# Binding the loops of a flavin reductase with a minibinder

This site on a flavin reductase from Alphaproteobacteria poses a problem of mixed chemistry. Much of it consists of loops that present arginines and exposed backbone, beside a helix bearing nonpolar side chains. A binder must cover the nonpolar surface while replacing the hydrogen bonds that polar groups lose when water is displaced.

Target sequence: MSASAQLQPTAHHQEGERASLASADREAFIAAMSGAVTGVHVVATEGPAGQFGVTVSAVASVSADPPIVLACVNRRSPAADAIRRNGVFSINLLADHQTQVSDVFAGRAPDRAAFDFGCAEWREGPTGCKLLKDAVASFDCVVENVCDAGTHVVLFGRVVHALGAGHTPLAHHRRTYCTASPIAAQT

Starting sequence of the 88-residue minibinder: MTEERRKQIAAYLEQALEIAEKPSTPENMARLPEVIDQALAYLEQFAGTDPEIKFVYSQVIHVFMNVTEVEQVDAVPEQLRDLIERVR

Structure prediction before any mutation:
Amino acid sequence: MSASAQLQPTAHHQEGERASLASADREAFIAAMSGAVTGVHVVATEGPAGQFGVTVSAVASVSADPPIVLACVNRRSPAADAIRRNGVFSINLLADHQTQVSDVFAGRAPDRAAFDFGCAEWREGPTGCKLLKDAVASFDCVVENVCDAGTHVVLFGRVVHALGAGHTPLAHHRRTYCTASPIAAQT
Amino acid sequence: MTEERRKQIAAYLEQALEIAEKPSTPENMARLPEVIDQALAYLEQFAGTDPEIKFVYSQVIHVFMNVTEVEQVDAVPEQLRDLIERVR
């Protein structure tokens, strides 16, 4: 009785100590993250809860079989609630010539209304979501799962349609727009 | 929009700008969303009937998001300055 009870609390105590560790300093975290190269993407939704789009940086391939992607959307965006209700979204990987599209859906285009899909040309995917014309790639998704993570939601999407093009990608590095080019082989 | 509303909107945006230009201490980062929320609550009262206020409202939503975005947080002061200039 007494020996078993004492040994079990030790394991839970160590686990609780790790969980209680303070988070990193906000400025340090942001500075460190700015060294990463991240893509520039527009997530869009369509349906009874409305049409919205939002520029996001966090997109990843999760699985090829079944095809699953994720995107992280700020919960303060109207897109977050609309995606949850509509049950569908698209992910559009922007090309390096599409900085103006990124600016509109990130709120950096003060001469345009927010969420102005008229800033570009779109196709309609099988879910009804808009797919950005001339993007590097577009993924049309049905929502598989939604996880809360601090200021954002992580959307897991099962991809029902995927398009690709040969355009050079738009990215961020050091909080500046950039693009990608192959590292040249030295002779 | 009316002169009185224009002045009040500018006042909220200027409060947000003052905080955003200060070091990102826990206290300042806690206060900035509160001031932006006050701005949003004010703008929402008129956004249904005033297209110019509706536009400002949507732009302030983006500022509110960008405060918590690694890629966009450095742009927040300039976004606020541009918006203040538009409102004046």

Each variant is made from the running best and compared with it. All structures and effects are computed, and none has been measured by experiment.

At the start, the binder's third helix meets two stretches of the target, Asn74 to Ser77 and Ala106 to Phe115. The loop that follows reaches target Met33, Arg108, His152 and His172, and the fourth helix adds a salt bridge from binder Asp74 to target Arg175.

## The second and third helices and the interface loop

The first variant carries F55Y, at a third-helix phenylalanine that rests against target Arg112 and Ala113. Predicted affinity is about the same, and the starting design remains the running best. The tyrosine keeps the Ala113 contact and hydrogen bonds to the backbone of target Pro110, but it leaves Arg112, and binder Arg86 loses its own bond to Pro110. These gains and losses may cancel.

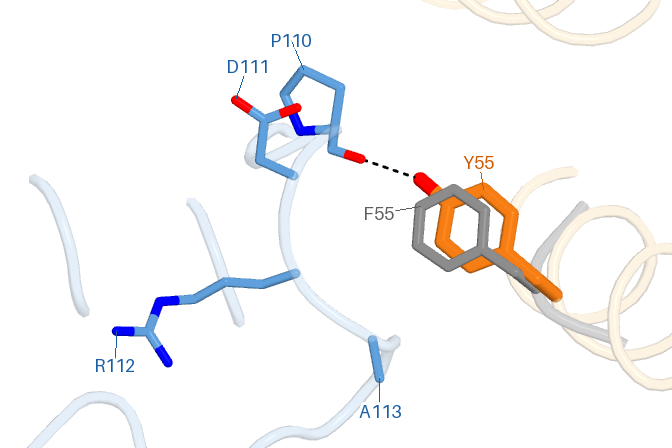
F55Y beside target Pro110 to Ala113, with the old side chain in gray, the new one in orange and target residues in blue. Only one of the repeated predictions is pictured each time, with dashes for its possible hydrogen bonds; the description keeps to bonds found in a majority of the models.

P33N replaces a second-helix proline that only grazes target Arg76. Predicted affinity increases, and the mutation is carried forward. Asn33 hydrogen bonds to Arg76, which a proline side chain cannot do. That bond may explain the gain, though removing proline could also let the helix settle differently.

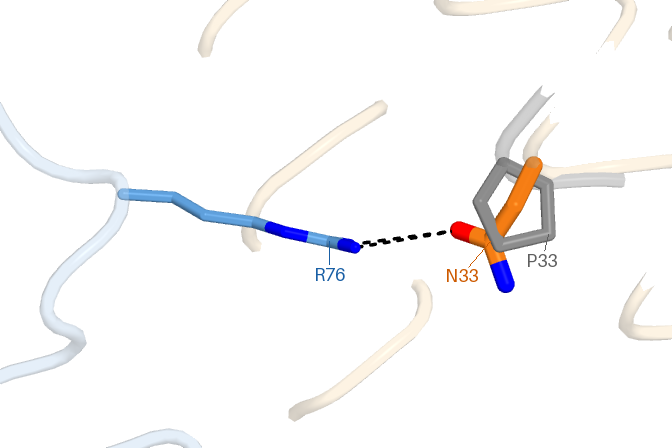
P33N with target Arg76.

In the third helix, Ser58 makes marginal contact with target Ala114. With S58F, predicted affinity decreases sharply, so serine stays. The complex cannot be modelled in a reliable arrangement, leaving no new contacts to inspect. A plausible reading is that the ring is too bulky for the space beside this target loop.

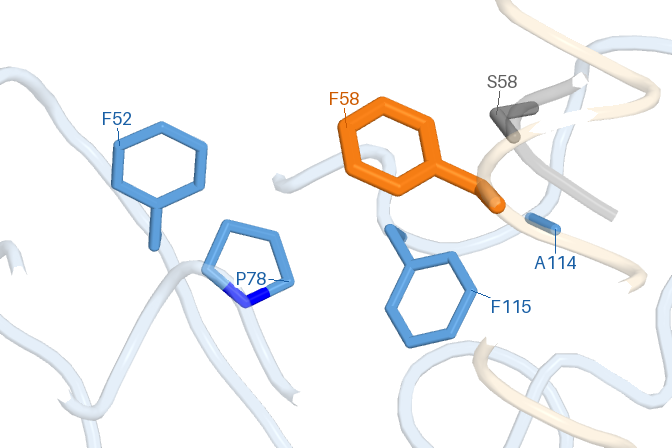
S58F among target Phe52, Pro78, Ala114 and Phe115.

Q72I alters the loop after the third helix, where binder Gln72 hydrogen bonds to target Arg108. The result is a large decrease in predicted affinity, and the variant is dropped. Its placement on the target is uncertain. Isoleucine is branched and has no polar tip, so it probably suits the neighboring arginine poorly.

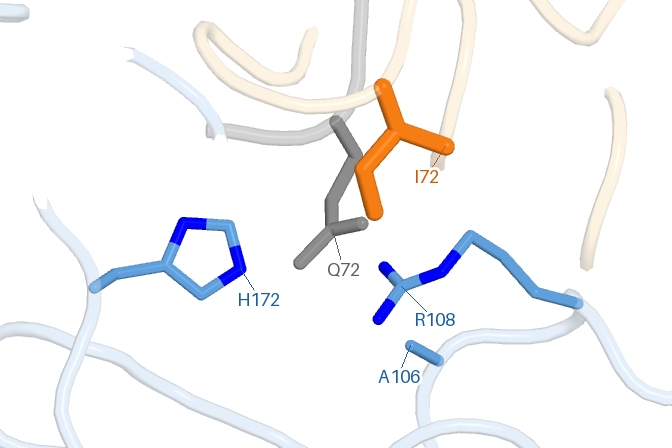
Q72I near target Ala106, Arg108 and His172.

F64A removes the ring from a third-helix residue that lies against target Arg76 and bonds to it through the binder backbone. Predicted affinity increases, making this the running best. Alanine keeps both interactions, although binder Gln59 loses a bond to the backbone of target Arg112. The ring appears dispensable. The contacts do not explain the gain, but alanine's preference for helices may contribute.

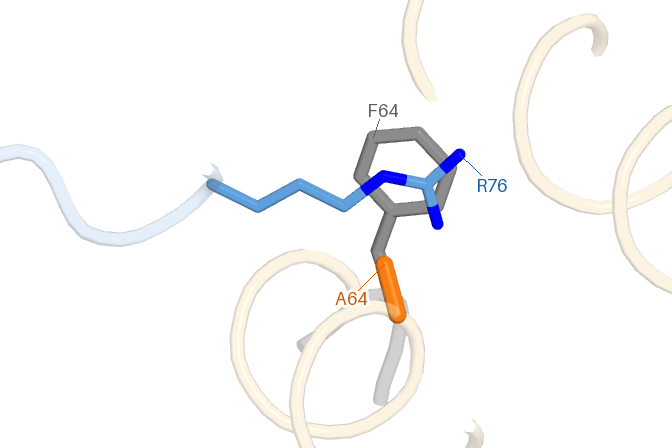
F64A alongside target Arg76.

Q38E puts a negative charge on the second helix, at a glutamine with no lasting target contact. Predicted affinity hardly moves, and the mutation is not kept. The glutamate finds no steady partner either, which suggests that charge alone achieves little this far from the target's arginines.

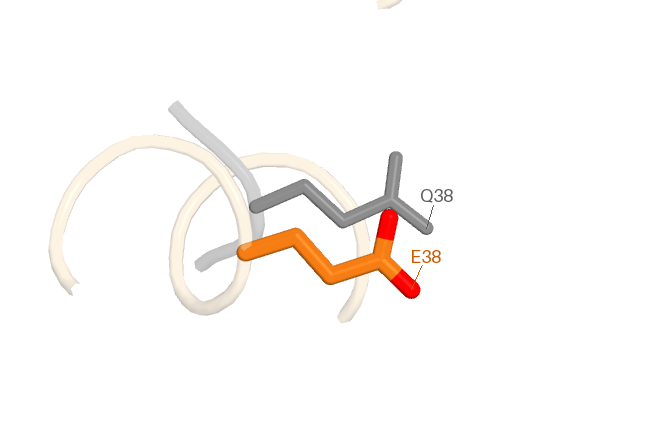
Q38E, with no target residue close enough to be drawn.

## Contacts around target Arg26 and Arg108

The next variant combines Q59H and V73A. Gln59, in the third helix, brushes target Gly107, Arg112 and Ala114, while Val73, in the fourth, sits against target Ile30. Together they leave predicted affinity about level, and the running best stands.

His59 lies against target Pro110 and hydrogen bonds to the backbone of Arg112, whereas Ala73 gives up Ile30 and only skims target Arg26. Elsewhere, binder Phe55 and Val70 gain contact with target Arg112 and Phe29, respectively, and binder Glu71 bonds to target Thr38. A gain at one position may be offsetting a loss at the other, but this pair alone cannot establish that.

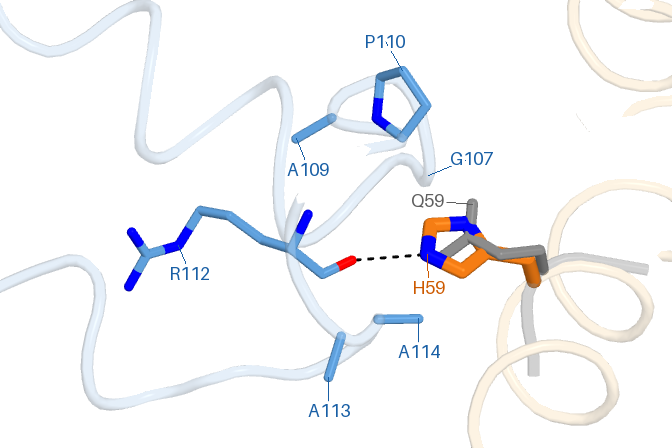
Q59H with target Gly107, Pro110, Arg112 and Ala114.

S24T and E69L change two binder loops at once. Ser24 hydrogen bonds to target Arg26 and Glu27, and Glu69 to target Asn74 and His152. Predicted affinity decreases steeply, and both mutations are discarded. No dependable model of the complex emerges. Leucine cannot make glutamate's side-chain hydrogen bonds, while threonine retains a hydroxyl, so E69L is the likelier cause, although neither mutation is isolated.

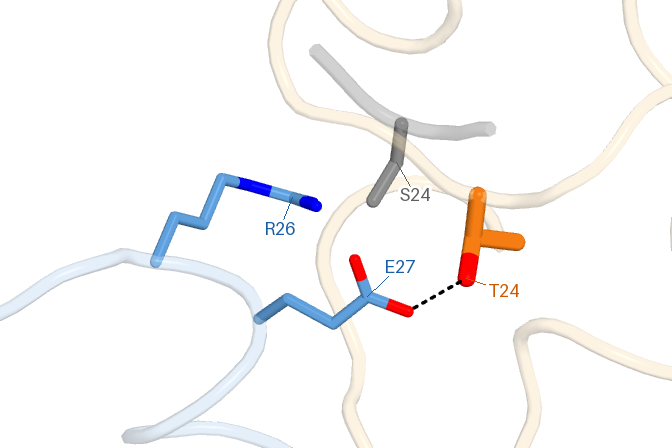
S24T beside target Arg26 and Glu27.

E21Q is paired with A75S. Glu21, in the first helix, has no stable contact with the target, and Ala75, in the fourth, only just reaches target Arg108. There is no appreciable change in predicted affinity, so neither is retained. Gln21 and Ser75 are as peripheral as the residues they replace. The bond from binder Glu71 to target Thr38 appears again, evidently too little by itself to improve the design.

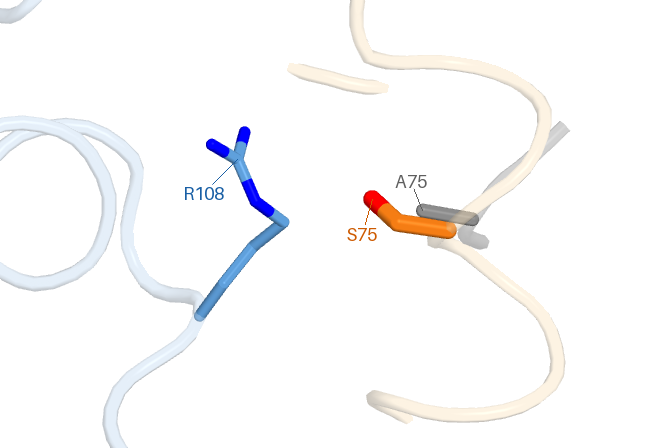
A75S next to target Arg108.

A75Q places a longer polar side chain at the same glancing contact with target Arg108. Predicted affinity is again essentially unchanged, and alanine stays. Glutamine engages the arginine no more closely, although binder Glu71 once more bonds to target Thr38. Neither a short nor a long polar group seems to find a useful partner here.

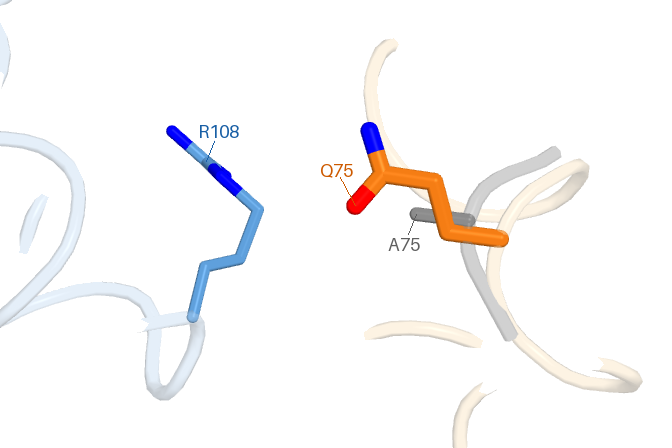
A75Q next to target Arg108.

## The interface loop and its flanking helices

E71F exchanges a loop glutamate, which leans on target His172, for an aromatic residue. Predicted affinity holds roughly steady, and the running best keeps Glu71. The ring settles against target Met33, Thr38 and Ser57, while binder Asn66 loses its hydrogen bond to the backbone of target Ala106. There appears to be room for bulk, but the new packing may only repay what is lost.

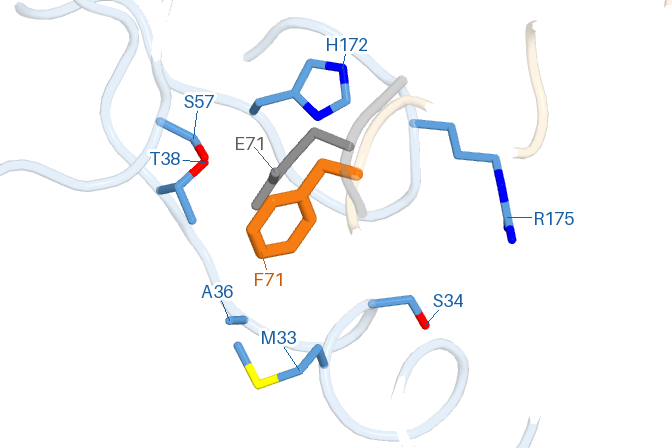
E71F among target Met33, Thr38, Ser57 and His172.

Q59H now comes alone, replacing the glutamine that lightly touches target Gly107, Arg112 and Ala114. It increases predicted affinity and joins P33N and F64A in the running best. Histidine again meets target Pro110 and bonds to the backbone of Arg112, suggesting that a flat, polar ring suits this loop. Binder Phe55 and Asp82 gain contact with target Arg112 and Pro110, respectively, and binder Glu71 bonds to target Thr38.

The earlier pair differs from this variant only by V73A. That mutation therefore seems to have cancelled the benefit, probably by giving up nonpolar contact with target Ile30.

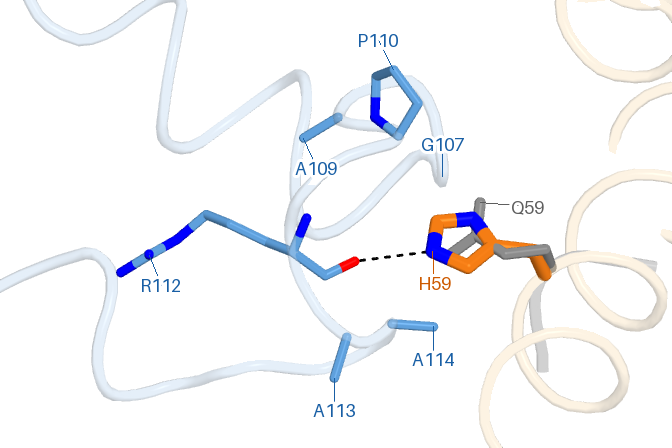
Q59H beside target Gly107 and Ala109 to Ala114.

Q79F and R86E both lie in the fourth helix. Gln79 hydrogen bonds to the backbone of target Gly107, and Arg86 by now has only faint contact with target Pro110. Predicted affinity decreases greatly, and the pair is rejected. Phe79 rests on target Arg108 without the backbone bond, and Glu86 has no steady partner. Binder Ser24 also loses interactions with target Arg26 and Glu27, and binder Glu71 with target His172. Such scattered losses suggest a shift of the whole binder, which cannot be assigned to either mutation alone.

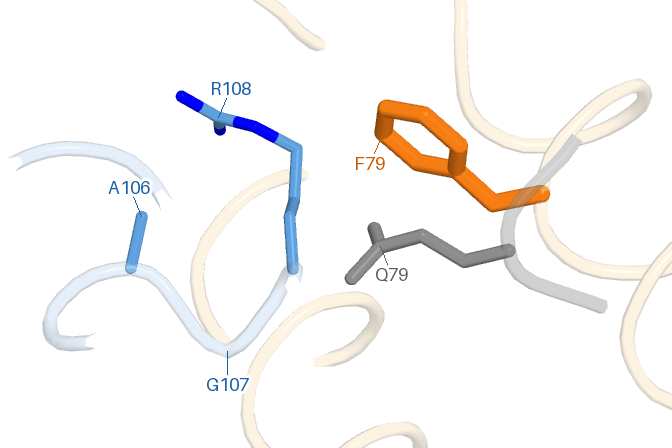
Q79F facing target Ala106, Gly107 and Arg108.

E71D shortens the loop glutamate that now bonds to target Thr38 and lies against His172. A decrease in predicted affinity follows, so glutamate remains. Aspartate loses both contacts and scarcely reaches target Ser57, and binder Ala75 slips away from target Arg108. Since phenylalanine is tolerated here and aspartate is not, reach probably matters more than charge.

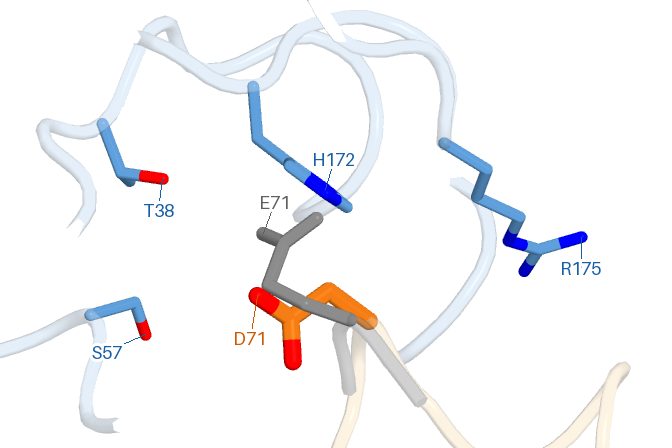
E71D with target Thr38, Ser57, His172 and Arg175.

Q72E turns the amide that hydrogen bonds to target Arg108 into a carboxylate of similar size. Predicted affinity decreases, and Gln72 is kept. A salt bridge with Arg108 does form, but binder Glu71 loses its bond to target Thr38, and binder Ala75 its contact with Arg108. Another acid near binder Glu69, Glu71 and Asp74 may strain the loop or be costly to strip of water. Given the isoleucine result as well, this position appears to prefer a neutral, polar side chain.

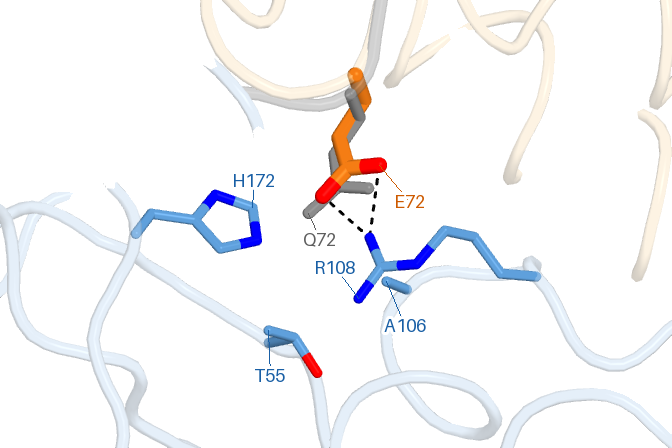
Q72E near target Thr55, Ala106, Arg108 and His172.

## The surface around target Phe115

S58D comes together with D82N. Ser58, in the third helix, skirts target Ala114 and Phe115, and Asp82, in the fourth, rests against target Pro110. Predicted affinity increases, and both mutations enter the running best. Asp58 makes fuller contact with Phe115, while Asn82 keeps the Pro110 contact without the charge. Position 58 may welcome a modest increase in size despite rejecting phenylalanine, but the benefit could come from either mutation or both.

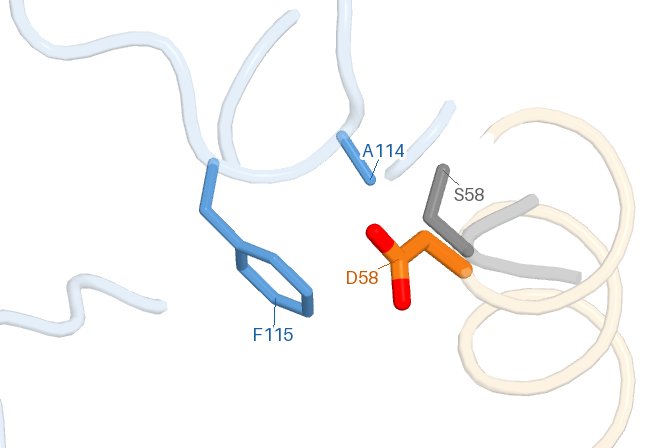
S58D beside target Ala114 and Phe115.

H62F replaces a third-helix histidine that nestles against target Ala106, Gly107 and Phe115 and hydrogen bonds to the Gly107 backbone. Predicted affinity is little changed, so histidine stays. Phenylalanine extends the contact to target Phe105 and Ala114 but cannot make the hydrogen bond. Binder Asp58 also moves from target Phe115 to Ala114, and binder Val73 leaves target Ile30. Broader packing seems to roughly balance these losses.

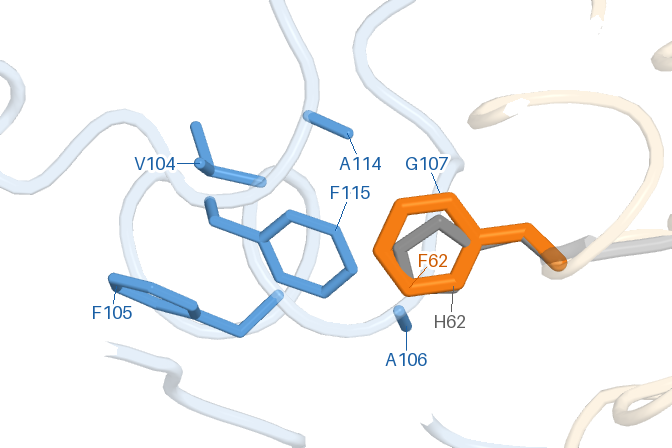
H62F among target Phe105, Ala106, Gly107, Ala114 and Phe115.

## The whole interface

The best design overall carries P33N, S58D, Q59H, F64A and D82N. Its predicted affinity is far higher than that of the start, and its interface is modelled with confidence. In this model, target Arg76 forms a salt bridge with binder Asp37, and the Asn33 hydrogen bond is no longer among the contacts, so the benefit of P33N may be partly indirect.

Final sequence: MTEERRKQIAAYLEQALEIAEKPSTPENMARLNEVIDQALAYLEQFAGTDPEIKFVYDHVIHVAMNVTEVEQVDAVPEQLRNLIERVR

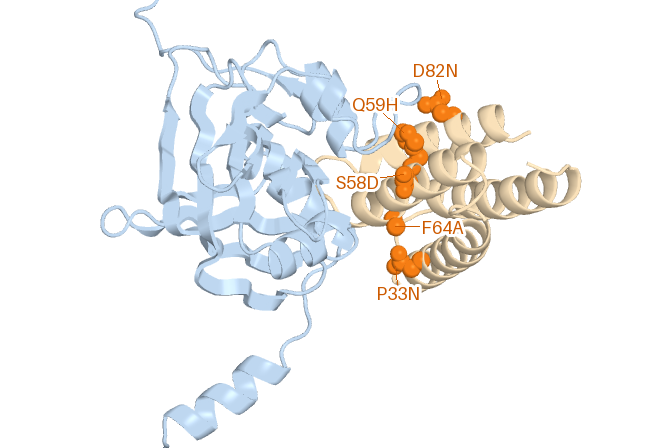
The final complex, with the target in pale blue, the binder in pale orange and side chains that differ from the start as orange spheres.

The predictions favor a binder that meets the target's loop backbone with side chains able both to pack and to hydrogen bond. Binder His59 bonds to target Arg112, Asn66 to Ala106, and His62 and Gln79 to Gly107. Position 62 also accepts phenylalanine, and position 55 takes either phenylalanine or tyrosine. A compact Asp58 is favored in combination with Asn82. Near target Arg76, alanine is preferred to phenylalanine at binder position 64, and asparagine to proline at 33.

In and around the interface loop, the favored design keeps Met65, Thr68 and Glu69 against target Asn74, a side chain with sufficient reach at 71, and neutral Gln72 beside target Arg108. Nonpolar Val70 and Val73 cover target Ile30, Asp74 pairs with target Arg175, and, farther away, Ser24 bonds to target Arg26 and Glu27.

The predictions argue against a bulky ring at binder position 58, shorter side chains at 71 or 73, and isoleucine or glutamate at 72. They also disfavor the pairs S24T with E69L and Q79F with R86E, each of which replaces a hydrogen-bonding side chain with a nonpolar one. Added charge or nonpolar surface is not expected to raise affinity here when it displaces the contacts already in place.